Substitutions in an antibody Fv against a bacterial zinc ribbon protein

The starting design was an antibody Fv modelled against a bacterial putative zinc ribbon domain-containing protein, where it lay across a surface of loops and helices. Nothing was tested at the bench: all structures and binding outcomes were computed.

Target sequence: MARKCVSCGMPLRMAADCPGGDMSKDYCVHCAKPDGAMKSYGEVHRGMSQFLMRTQGIDAEAAERMATKMMAGMPAWAKA

Starting design: VH: QITLKESGPTLVKPTQTLTLTCTFSGFKGENFWDYRSWIRQPPGKALEWLASISWDDRKYYNPSLKSRLTVTKDTSKNQVVLTMTNMDPVDTATYYCARDLDHRFDYWGQGTLVTVSS VL: DIQMTQSPSSLSTSVGDRVTITCRASQDINDLLAWYQQKPGKAPKLLIYDADNLESGVASRFSGSGSGTDFTFTISSLQPEDVATYFCQQGYNYPLTFGQGTKLEIK

Co-folded model of the target and the binder:
Amino acid sequence: MARKCVSCGMPLRMAADCPGGDMSKDYCVHCAKPDGAMKSYGEVHRGMSQFLMRTQGIDAEAAERMATKMMAGMPAWAKA
Amino acid sequence: QITLKESGPTLVKPTQTLTLTCTFSGFKGENFWDYRSWIRQPPGKALEWLASISWDDRKYYNPSLKSRLTVTKDTSKNQVVLTMTNMDPVDTATYYCARDLDHRFDYWGQGTLVTVSS
Amino acid sequence: DIQMTQSPSSLSTSVGDRVTITCRASQDINDLLAWYQQKPGKAPKLLIYDADNLESGVASRFSGSGSGTDFTFTISSLQPEDVATYFCQQGYNYPLTFGQGTKLEIK
Repeated sequence: MARKCVSCGMPLRMAADCPGGDMSKDYCVHCAKPDGAMKSYGEVHRGMSQFLMRTQGIDAEAAERMATKMMAGMPAWAKA
Repeated sequence: QITLKESGPTLVKPTQTLTLTCTFSGFKGENFWDYRSWIRQPPGKALEWLASISWDDRKYYNPSLKSRLTVTKDTSKNQVVLTMTNMDPVDTATYYCARDLDHRFDYWGQGTLVTVSS
Repeated sequence: DIQMTQSPSSLSTSVGDRVTITCRASQDINDLLAWYQQKPGKAPKLLIYDADNLESGVASRFSGSGSGTDFTFTISSLQPEDVATYFCQQGYNYPLTFGQGTKLEIK
């Protein structure tokens, strides 16, 4: 039942998961800029790609493709 | 195979700084919002969460100990490091490294007992 | 800080008995509660998350229920290998906090 970040899918369970502790936000701290606004597609995609490279040991091209696929299913990045 | 393993000194003197290293392997990136956490357990007592660090270097500390704790990561070595200053005999505990997934701990290291004594 | 209080502190019962342990949070934590089993000299093992979800690979005799402030952990039929200390943990707010534990023994 937990709400999920519209950008990356992270479950939003506690105030610390949301920018500035603001649980009215529908995106997580990892998808927020320092001023609390949501990151751009490019910023989120870059962060996910770096994470996937680190954790799956895959090259940048493969990580970028995987990040693109994961983000395509997210409310913030789905095509209109 | 997913593993976490704690390493560091098992005996420190009061006032010294403790440095513990968690080495992890076998994790695959399906849960890219997971964290690495440090938890301790004094003999016969409850577990106490100390600190967590995310993949994008966000850090969270137990407020009661925040002035004494530093958590960092070394991605090139698959390591997370905890530093705790000004150790006291009451800090004697088994120190665990764990994966924090959605604010629960689904994988744990074996733990390392740290004794603080003159 | 959210205090987690378990009841009872210790429990001695027979193989095949139903075991019930309770955990009370000092404030509403929704269903964000986990249960762990810890055997002597070992790290805790996650059994249940989000109050009532069984972790993969955990025996079906273990279950959990509750929401808000009152939570229950149940072993439907106690087995010899279930001798351990059981802890609850809230995942609702930092600092993440644990119950003091319930030591389970067989008569």

Binder residues carry the prefix H: (heavy chain) or L: (light chain), and unprefixed residues belong to the target. Numbering runs sequentially along each chain and follows no antibody scheme.

In CDR-H1, H:Phe32 lay against Cys8, Met48, Phe51 and Met70, while H:Trp33 covered the loop from Gly9 to Pro11. His30 formed hydrogen bonds with H:Tyr35 and H:Asp56 and was flanked by H:Trp55 and H:Arg58 of CDR-H2. CDR-H3 and the light chain met the stretch from Pro11 to Asp17, where L:Asp50 formed a salt bridge with Arg13. Each trial altered the best design so far, called the template.

1. Consider H:F32W, in CDR-H1. Relative to the starting design, predicted affinity was raised. Tryptophan kept the contacts with Cys8, Met48 and Phe51, gave up Met70, and reached Val44 and Gly47 on the target helix. Nearby, H:Trp33 gained Cys8 and His30, and H:Trp55 replaced H:Thr75 against Arg54. The larger indole ring probably covered this mostly nonpolar surface more fully than the phenyl ring had. This variant became the template.

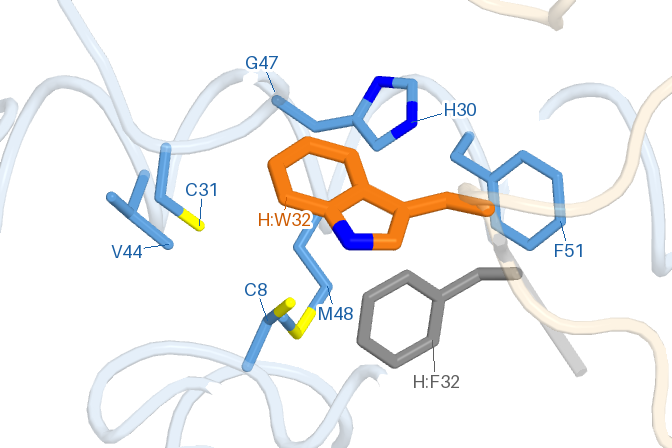
H:F32W, with the old side chain in gray, the new one in orange and target residues in blue, including Cys8, Val44, Gly47, Met48 and Phe51. Throughout, dashed lines are the polar contacts of just the one model drawn; the discussion ignores those that don't recur across predictions.

2. H:W33Q, at the next CDR-H1 position, yielded a binder predicted to grip the target less firmly than the template. Tryptophan had spanned Cys8, Gly9, Met10, Pro11 and His30, whereas glutamine only grazed Met10. H:Trp32 also lost Val44 and Gly47, and H:Tyr60 lost a hydrogen bond to the Ala16 backbone, although H:Thr75 regained Arg54. A flexible polar side chain apparently could not replace a broad ring lying over the loop. The template was kept.

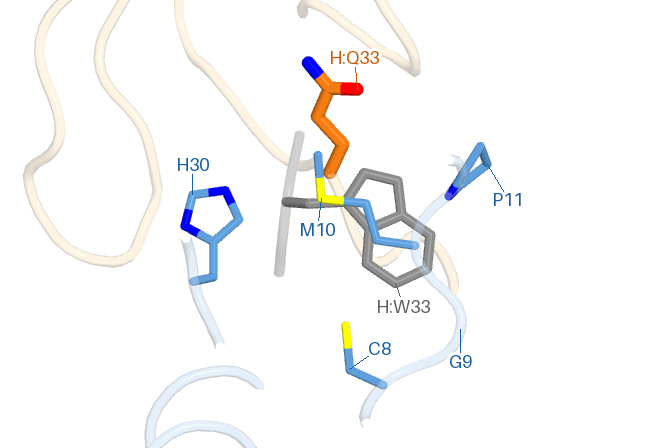
H:W33Q, shown with target residues Cys8 to Pro11 and His30.

3. Predicted binding with L:N93D, in CDR-L3, held at about the template's level. Asparagine and aspartate each made only glancing contact with Met14. The two are similar in shape, and the added negative charge seemed to matter little at this edge of the interface. The substitution was not carried forward.

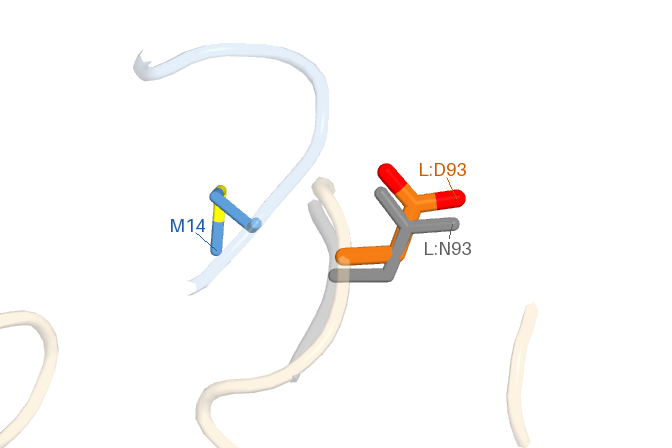
L:N93D beside target Met14.

4. Consider L:Y94I, also in CDR-L3. Relative to the template, computed affinity was sharply lowered. Tyrosine had rested against both Met14 and Ala16, but isoleucine reached only Met14. Hydrophobic character alone therefore appeared insufficient, and the length and flat face of the ring were probably needed to bridge these residues. Tyrosine was retained.

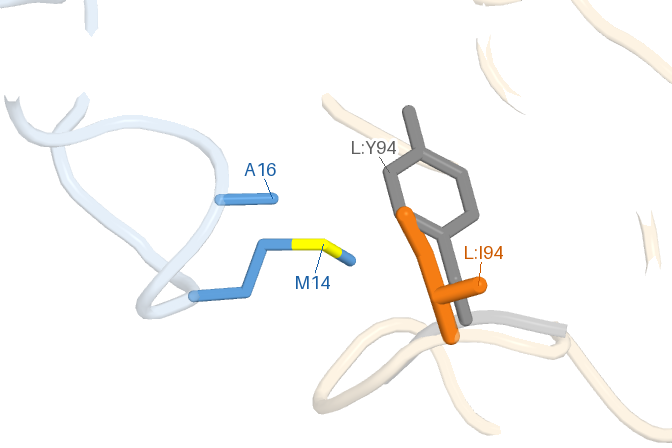
L:Y94I with target Met14 and Ala16.

5. H:W33V gave a binder expected to hold the target far less firmly than the template. Valine kept His30 but lost the whole run from Cys8 to Pro11. H:Trp32 lost Val44, H:Trp55 exchanged Arg54 for Gly47, and the H:Tyr60 hydrogen bond disappeared. New contacts from H:Phe27 to Phe51 and Thr55 did not compensate. The small branched side chain was probably too short to cover the loop, and it was not adopted.

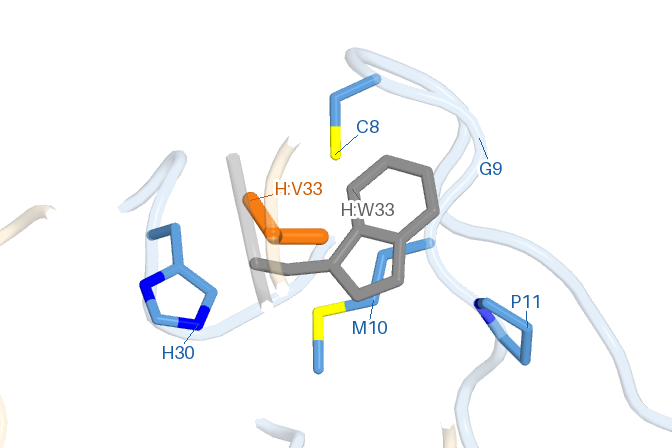
H:W33V with the target's Cys8 to Pro11 loop and His30.

6. Modelled binding with H:D102Y, in CDR-H3, worsened. Tyrosine lay against Pro11 and Arg13 just as aspartate had, while neighbouring H:His103 lost its contact with Arg13. The added bulk thus reached no new partner, and it removed a negative charge that may have been useful where Arg13 sat close to the like-charged H:Arg104. Aspartate stayed.

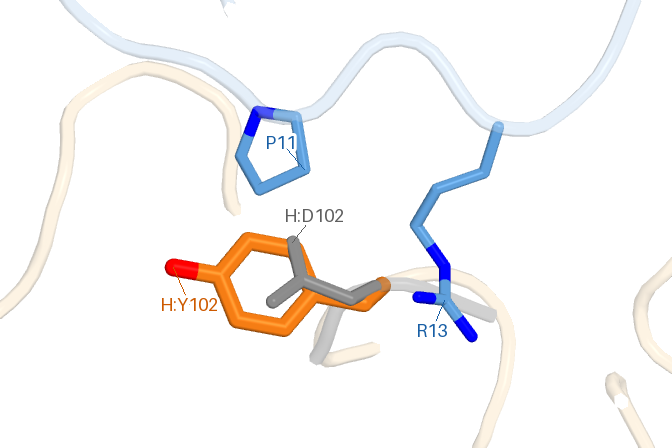
H:D102Y next to target Pro11 and Arg13.

7. Consider H:R58I, in CDR-H2. Predicted affinity rose above that of the template. Isoleucine contacted Val29 and His30, as arginine had, and the framework residue H:Thr75 gained a backbone hydrogen bond with Arg54. Arginine had formed no salt bridge here, so a compact nonpolar side chain plausibly suited Val29 better, without the cost of partly burying a charge. The template now carried H:F32W/R58I.

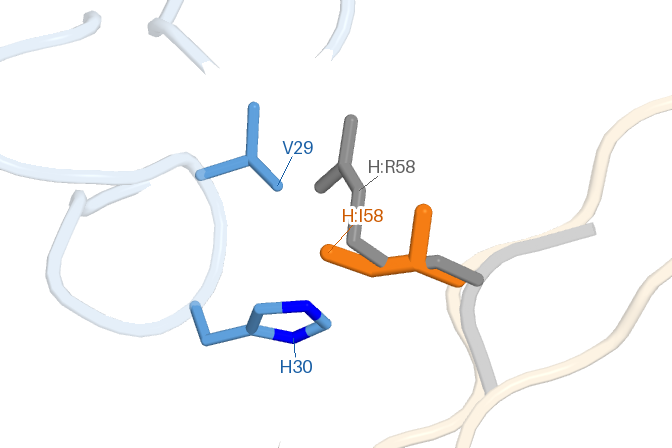
H:R58I alongside target Val29 and His30.

8. H:N31G, in CDR-H1, produced a binder whose computed grip was far weaker than the template's. Both residues merely brushed Phe51, so the contacts did not explain the result. Glycine allows more backbone freedom and may have loosened the loop that presents H:Trp32 and H:Trp33. Asparagine was kept.

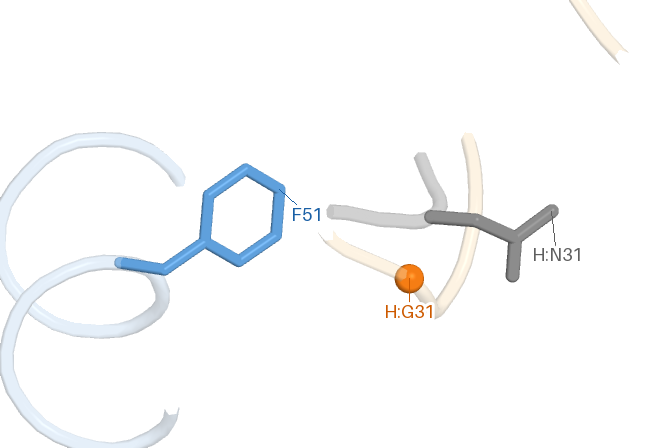
H:N31G near target Phe51.

9. Predicted binding with H:W33L worsened greatly. Of the tryptophan's partners, leucine retained only Met10. H:Trp32 lost Val44 and H:Thr75 lost its hydrogen bond with Arg54, and a new salt bridge between H:Asp102 and Arg13 did not offset the losses. Together with glutamine and valine, leucine suggested that this position depended on the breadth of the indole more than on hydrophobicity alone. The template was unchanged.

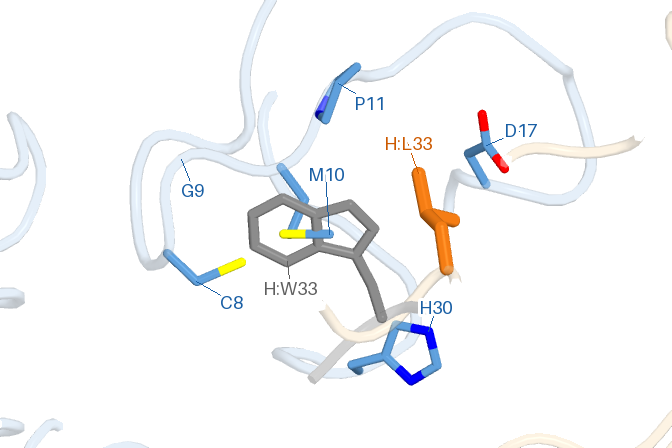
H:W33L among target residues Cys8 to Pro11, Asp17 and His30.

10. Consider H:H103F, in CDR-H3. Against the template, modelled affinity was much lower. Histidine had touched Met14 and formed a hydrogen bond with Asp17. Phenylalanine touched both but could not form that bond, probably leaving the carboxylate against a nonpolar ring without a partner. Added contacts from H:Glu30 to Phe51 and from H:Trp32 to Cys31 did not make up the difference, and histidine was retained.

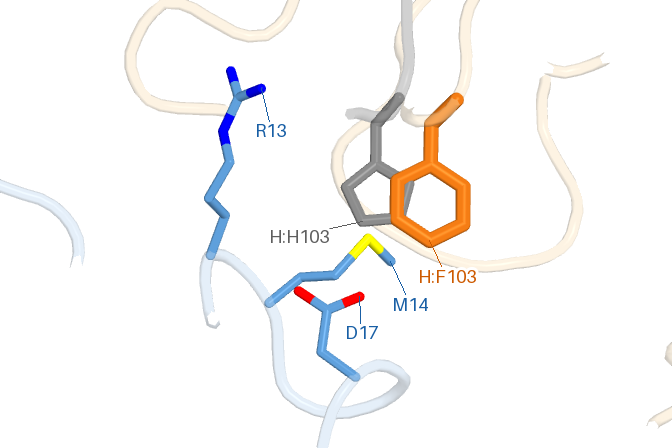
H:H103F with target Arg13, Met14 and Asp17.

11. H:S54D, in CDR-H2, yielded a binder predicted to grip far less firmly than the template. Serine had scarcely reached His30, whereas aspartate pressed against it and formed a hydrogen bond. However, H:Tyr35 lost both its hydrogen bond and its packing with His30, and H:Tyr60 lost its bond to Ala16. The aspartate appeared to displace an existing partner, and its charge may also have been unfavorable near H:Asp56. Serine stayed.

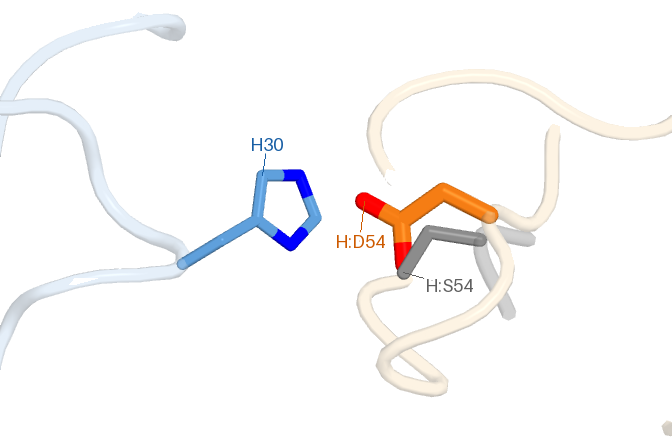
H:S54D beside target His30.

12. Computed binding with H:W33V, this time on the H:F32W/R58I template, worsened. Valine contacted Met10 and His30 but lost Cys8, Gly9 and Pro11, and H:Trp32 again lost Val44. The decline was less severe than in trial 5, possibly because Met10 and the H:Tyr60 hydrogen bond were preserved, although the templates differed. Tryptophan was kept.

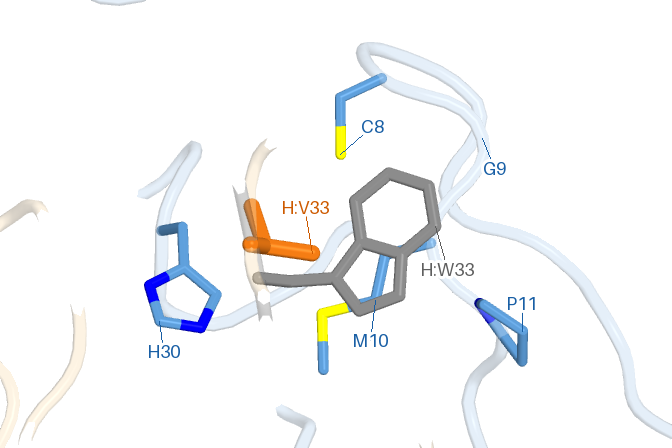
H:W33V on the later template, with target Cys8 to Pro11 and His30.

13. Consider H:W32P. Relative to the template, predicted affinity fell steeply. Proline kept Met48 and Phe51 but lost Cys8, Val44 and Gly47, and the hydrogen bond between H:Thr75 and Arg54 disappeared. Its small ring probably left much of the helix face uncovered, and its constrained backbone may also have distorted CDR-H1. The substitution was dropped.

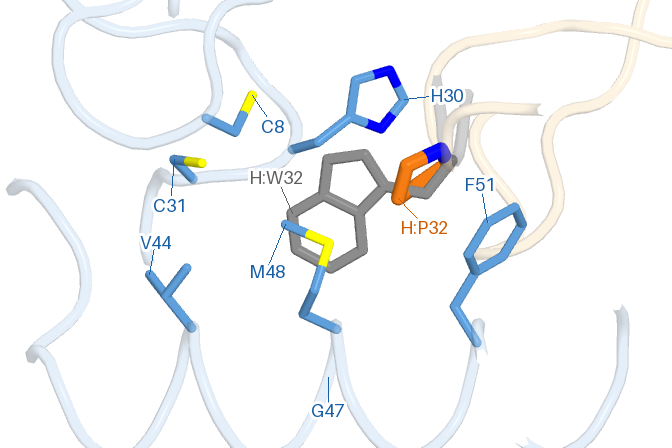
H:W32P with target residues including Cys8, Val44, Gly47, Met48 and Phe51.

14. H:D34T, in CDR-H1, gave a binder expected to grip the target more firmly than the template. Neither aspartate nor threonine made a lasting contact with the target. Elsewhere in the loop, H:Phe27 gained Thr55 and H:Glu30 gained Phe51. The effect was therefore probably indirect, with a neutral, branched residue settling the loop against the helix. The template became H:F32W/D34T/R58I.

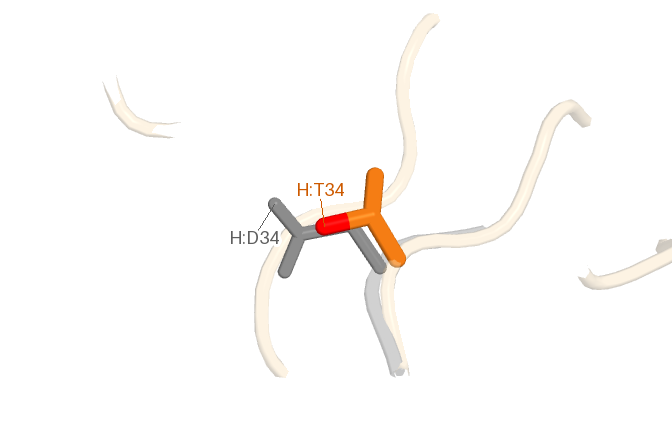
H:D34T, with no target residue near enough to be drawn.

15. Modelled binding with H:F27D, in CDR-H1, worsened. Phenylalanine had leaned on Thr55, which aspartate hardly reached. Contacts appeared between H:Trp55 and Gln50 and between H:Asp102 and Arg13, but did not compensate. A short charged side chain was probably a poor replacement for a ring that covered the helix and may also have supported its own loop. Phenylalanine was retained.

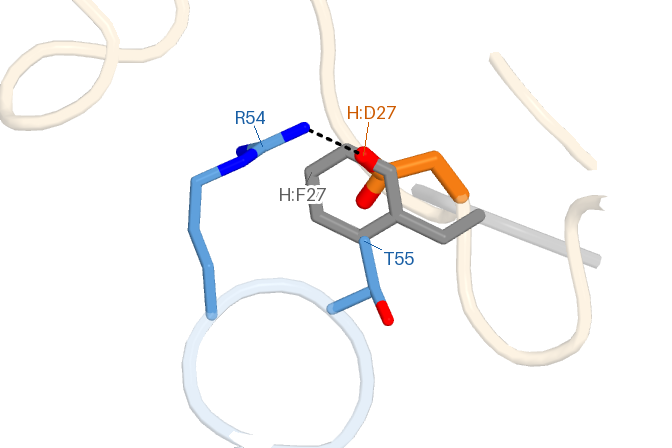
H:F27D near target Arg54 and Thr55.

16. Consider L:G91A, in CDR-L3. Predicted affinity was neither appreciably raised nor lowered. Alanine, like glycine, had only marginal contact with Met14, so the extra methyl group seemed to be accommodated without adding useful packing. The template stayed as it was.

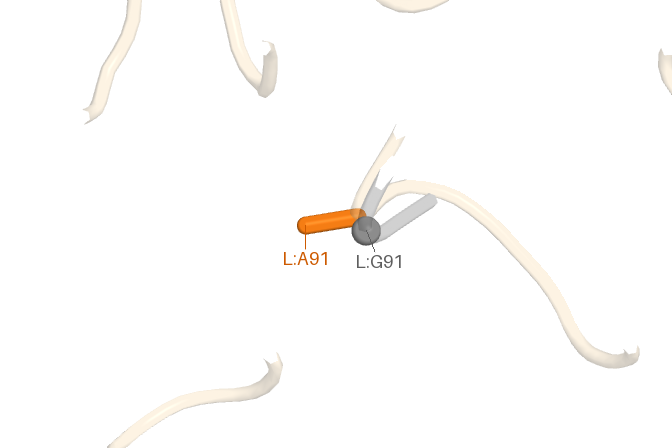
L:G91A, with no target residue within drawing distance.

17. Computed binding with H:Y60F, in CDR-H2, held roughly steady. Phenylalanine kept the ring contact with Ala16 but lacked the hydroxyl that had bonded to its backbone. That hydrogen bond apparently contributed little on balance, which suggested that its loss was not the main cause of the declines in trials 2, 5 and 11. The substitution was not carried forward.

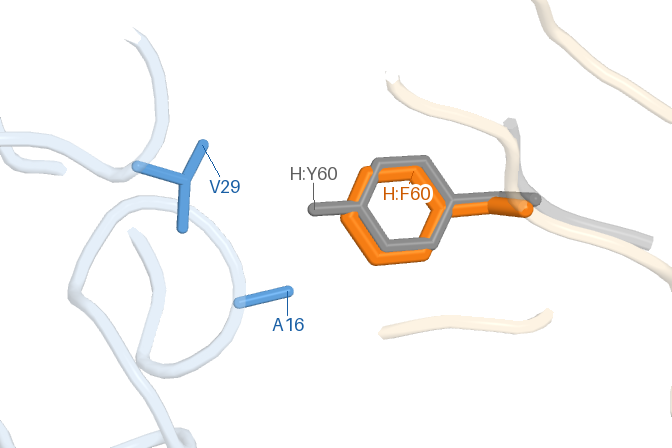
H:Y60F with target Ala16 and Val29.

The best design overall was H:F32W/D34T/R58I, with the light chain unchanged. Its predicted binding was far better than that of the starting design, and its interface was modelled with confidence.

Final design: VH: QITLKESGPTLVKPTQTLTLTCTFSGFKGENWWTYRSWIRQPPGKALEWLASISWDDIKYYNPSLKSRLTVTKDTSKNQVVLTMTNMDPVDTATYYCARDLDHRFDYWGQGTLVTVSS VL: DIQMTQSPSSLSTSVGDRVTITCRASQDINDLLAWYQQKPGKAPKLLIYDADNLESGVASRFSGSGSGTDFTFTISSLQPEDVATYFCQQGYNYPLTFGQGTKLEIK

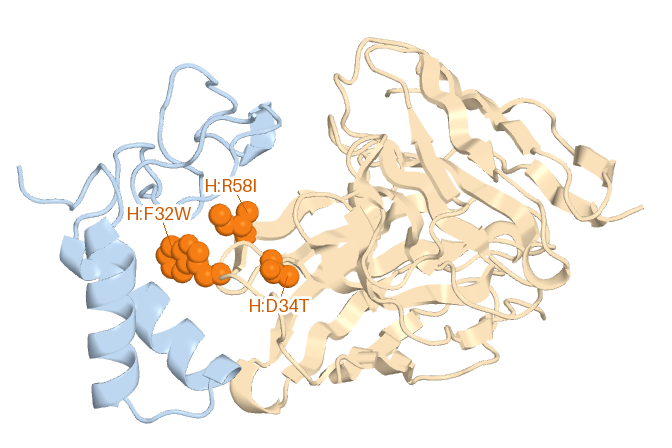
The final complex, with the target in pale blue, the binder in pale orange and the H:F32W/D34T/R58I side chains as orange spheres.

Against this target, the predictions favor an interface carried by broad aromatic side chains: H:Trp32 on the helix face from Val44 to Phe51, H:Trp33 over the Cys8 to Pro11 loop, L:Tyr94 across Met14 and Ala16, and H:Phe27 at Thr55. They favor nonpolar isoleucine over arginine at H:58, beside Val29, and accept either tyrosine or phenylalanine at H:60. Among polar partners, they favor H:His103 for Asp17, H:Asp102 near Arg13, and a small serine at H:54 that leaves His30 to H:Tyr35 and H:Asp56. Within CDR-H1, they prefer H:Asn31 to glycine and H:Thr34 to aspartate despite little or no direct contact, whereas the conservative changes at L:91 and L:93 made little difference. On these predictions, a design should avoid trading the key rings for smaller side chains, placing glycine at H:31 or proline at H:32, removing the hydrogen-bonding partner of Asp17, or crowding His30 with another acid.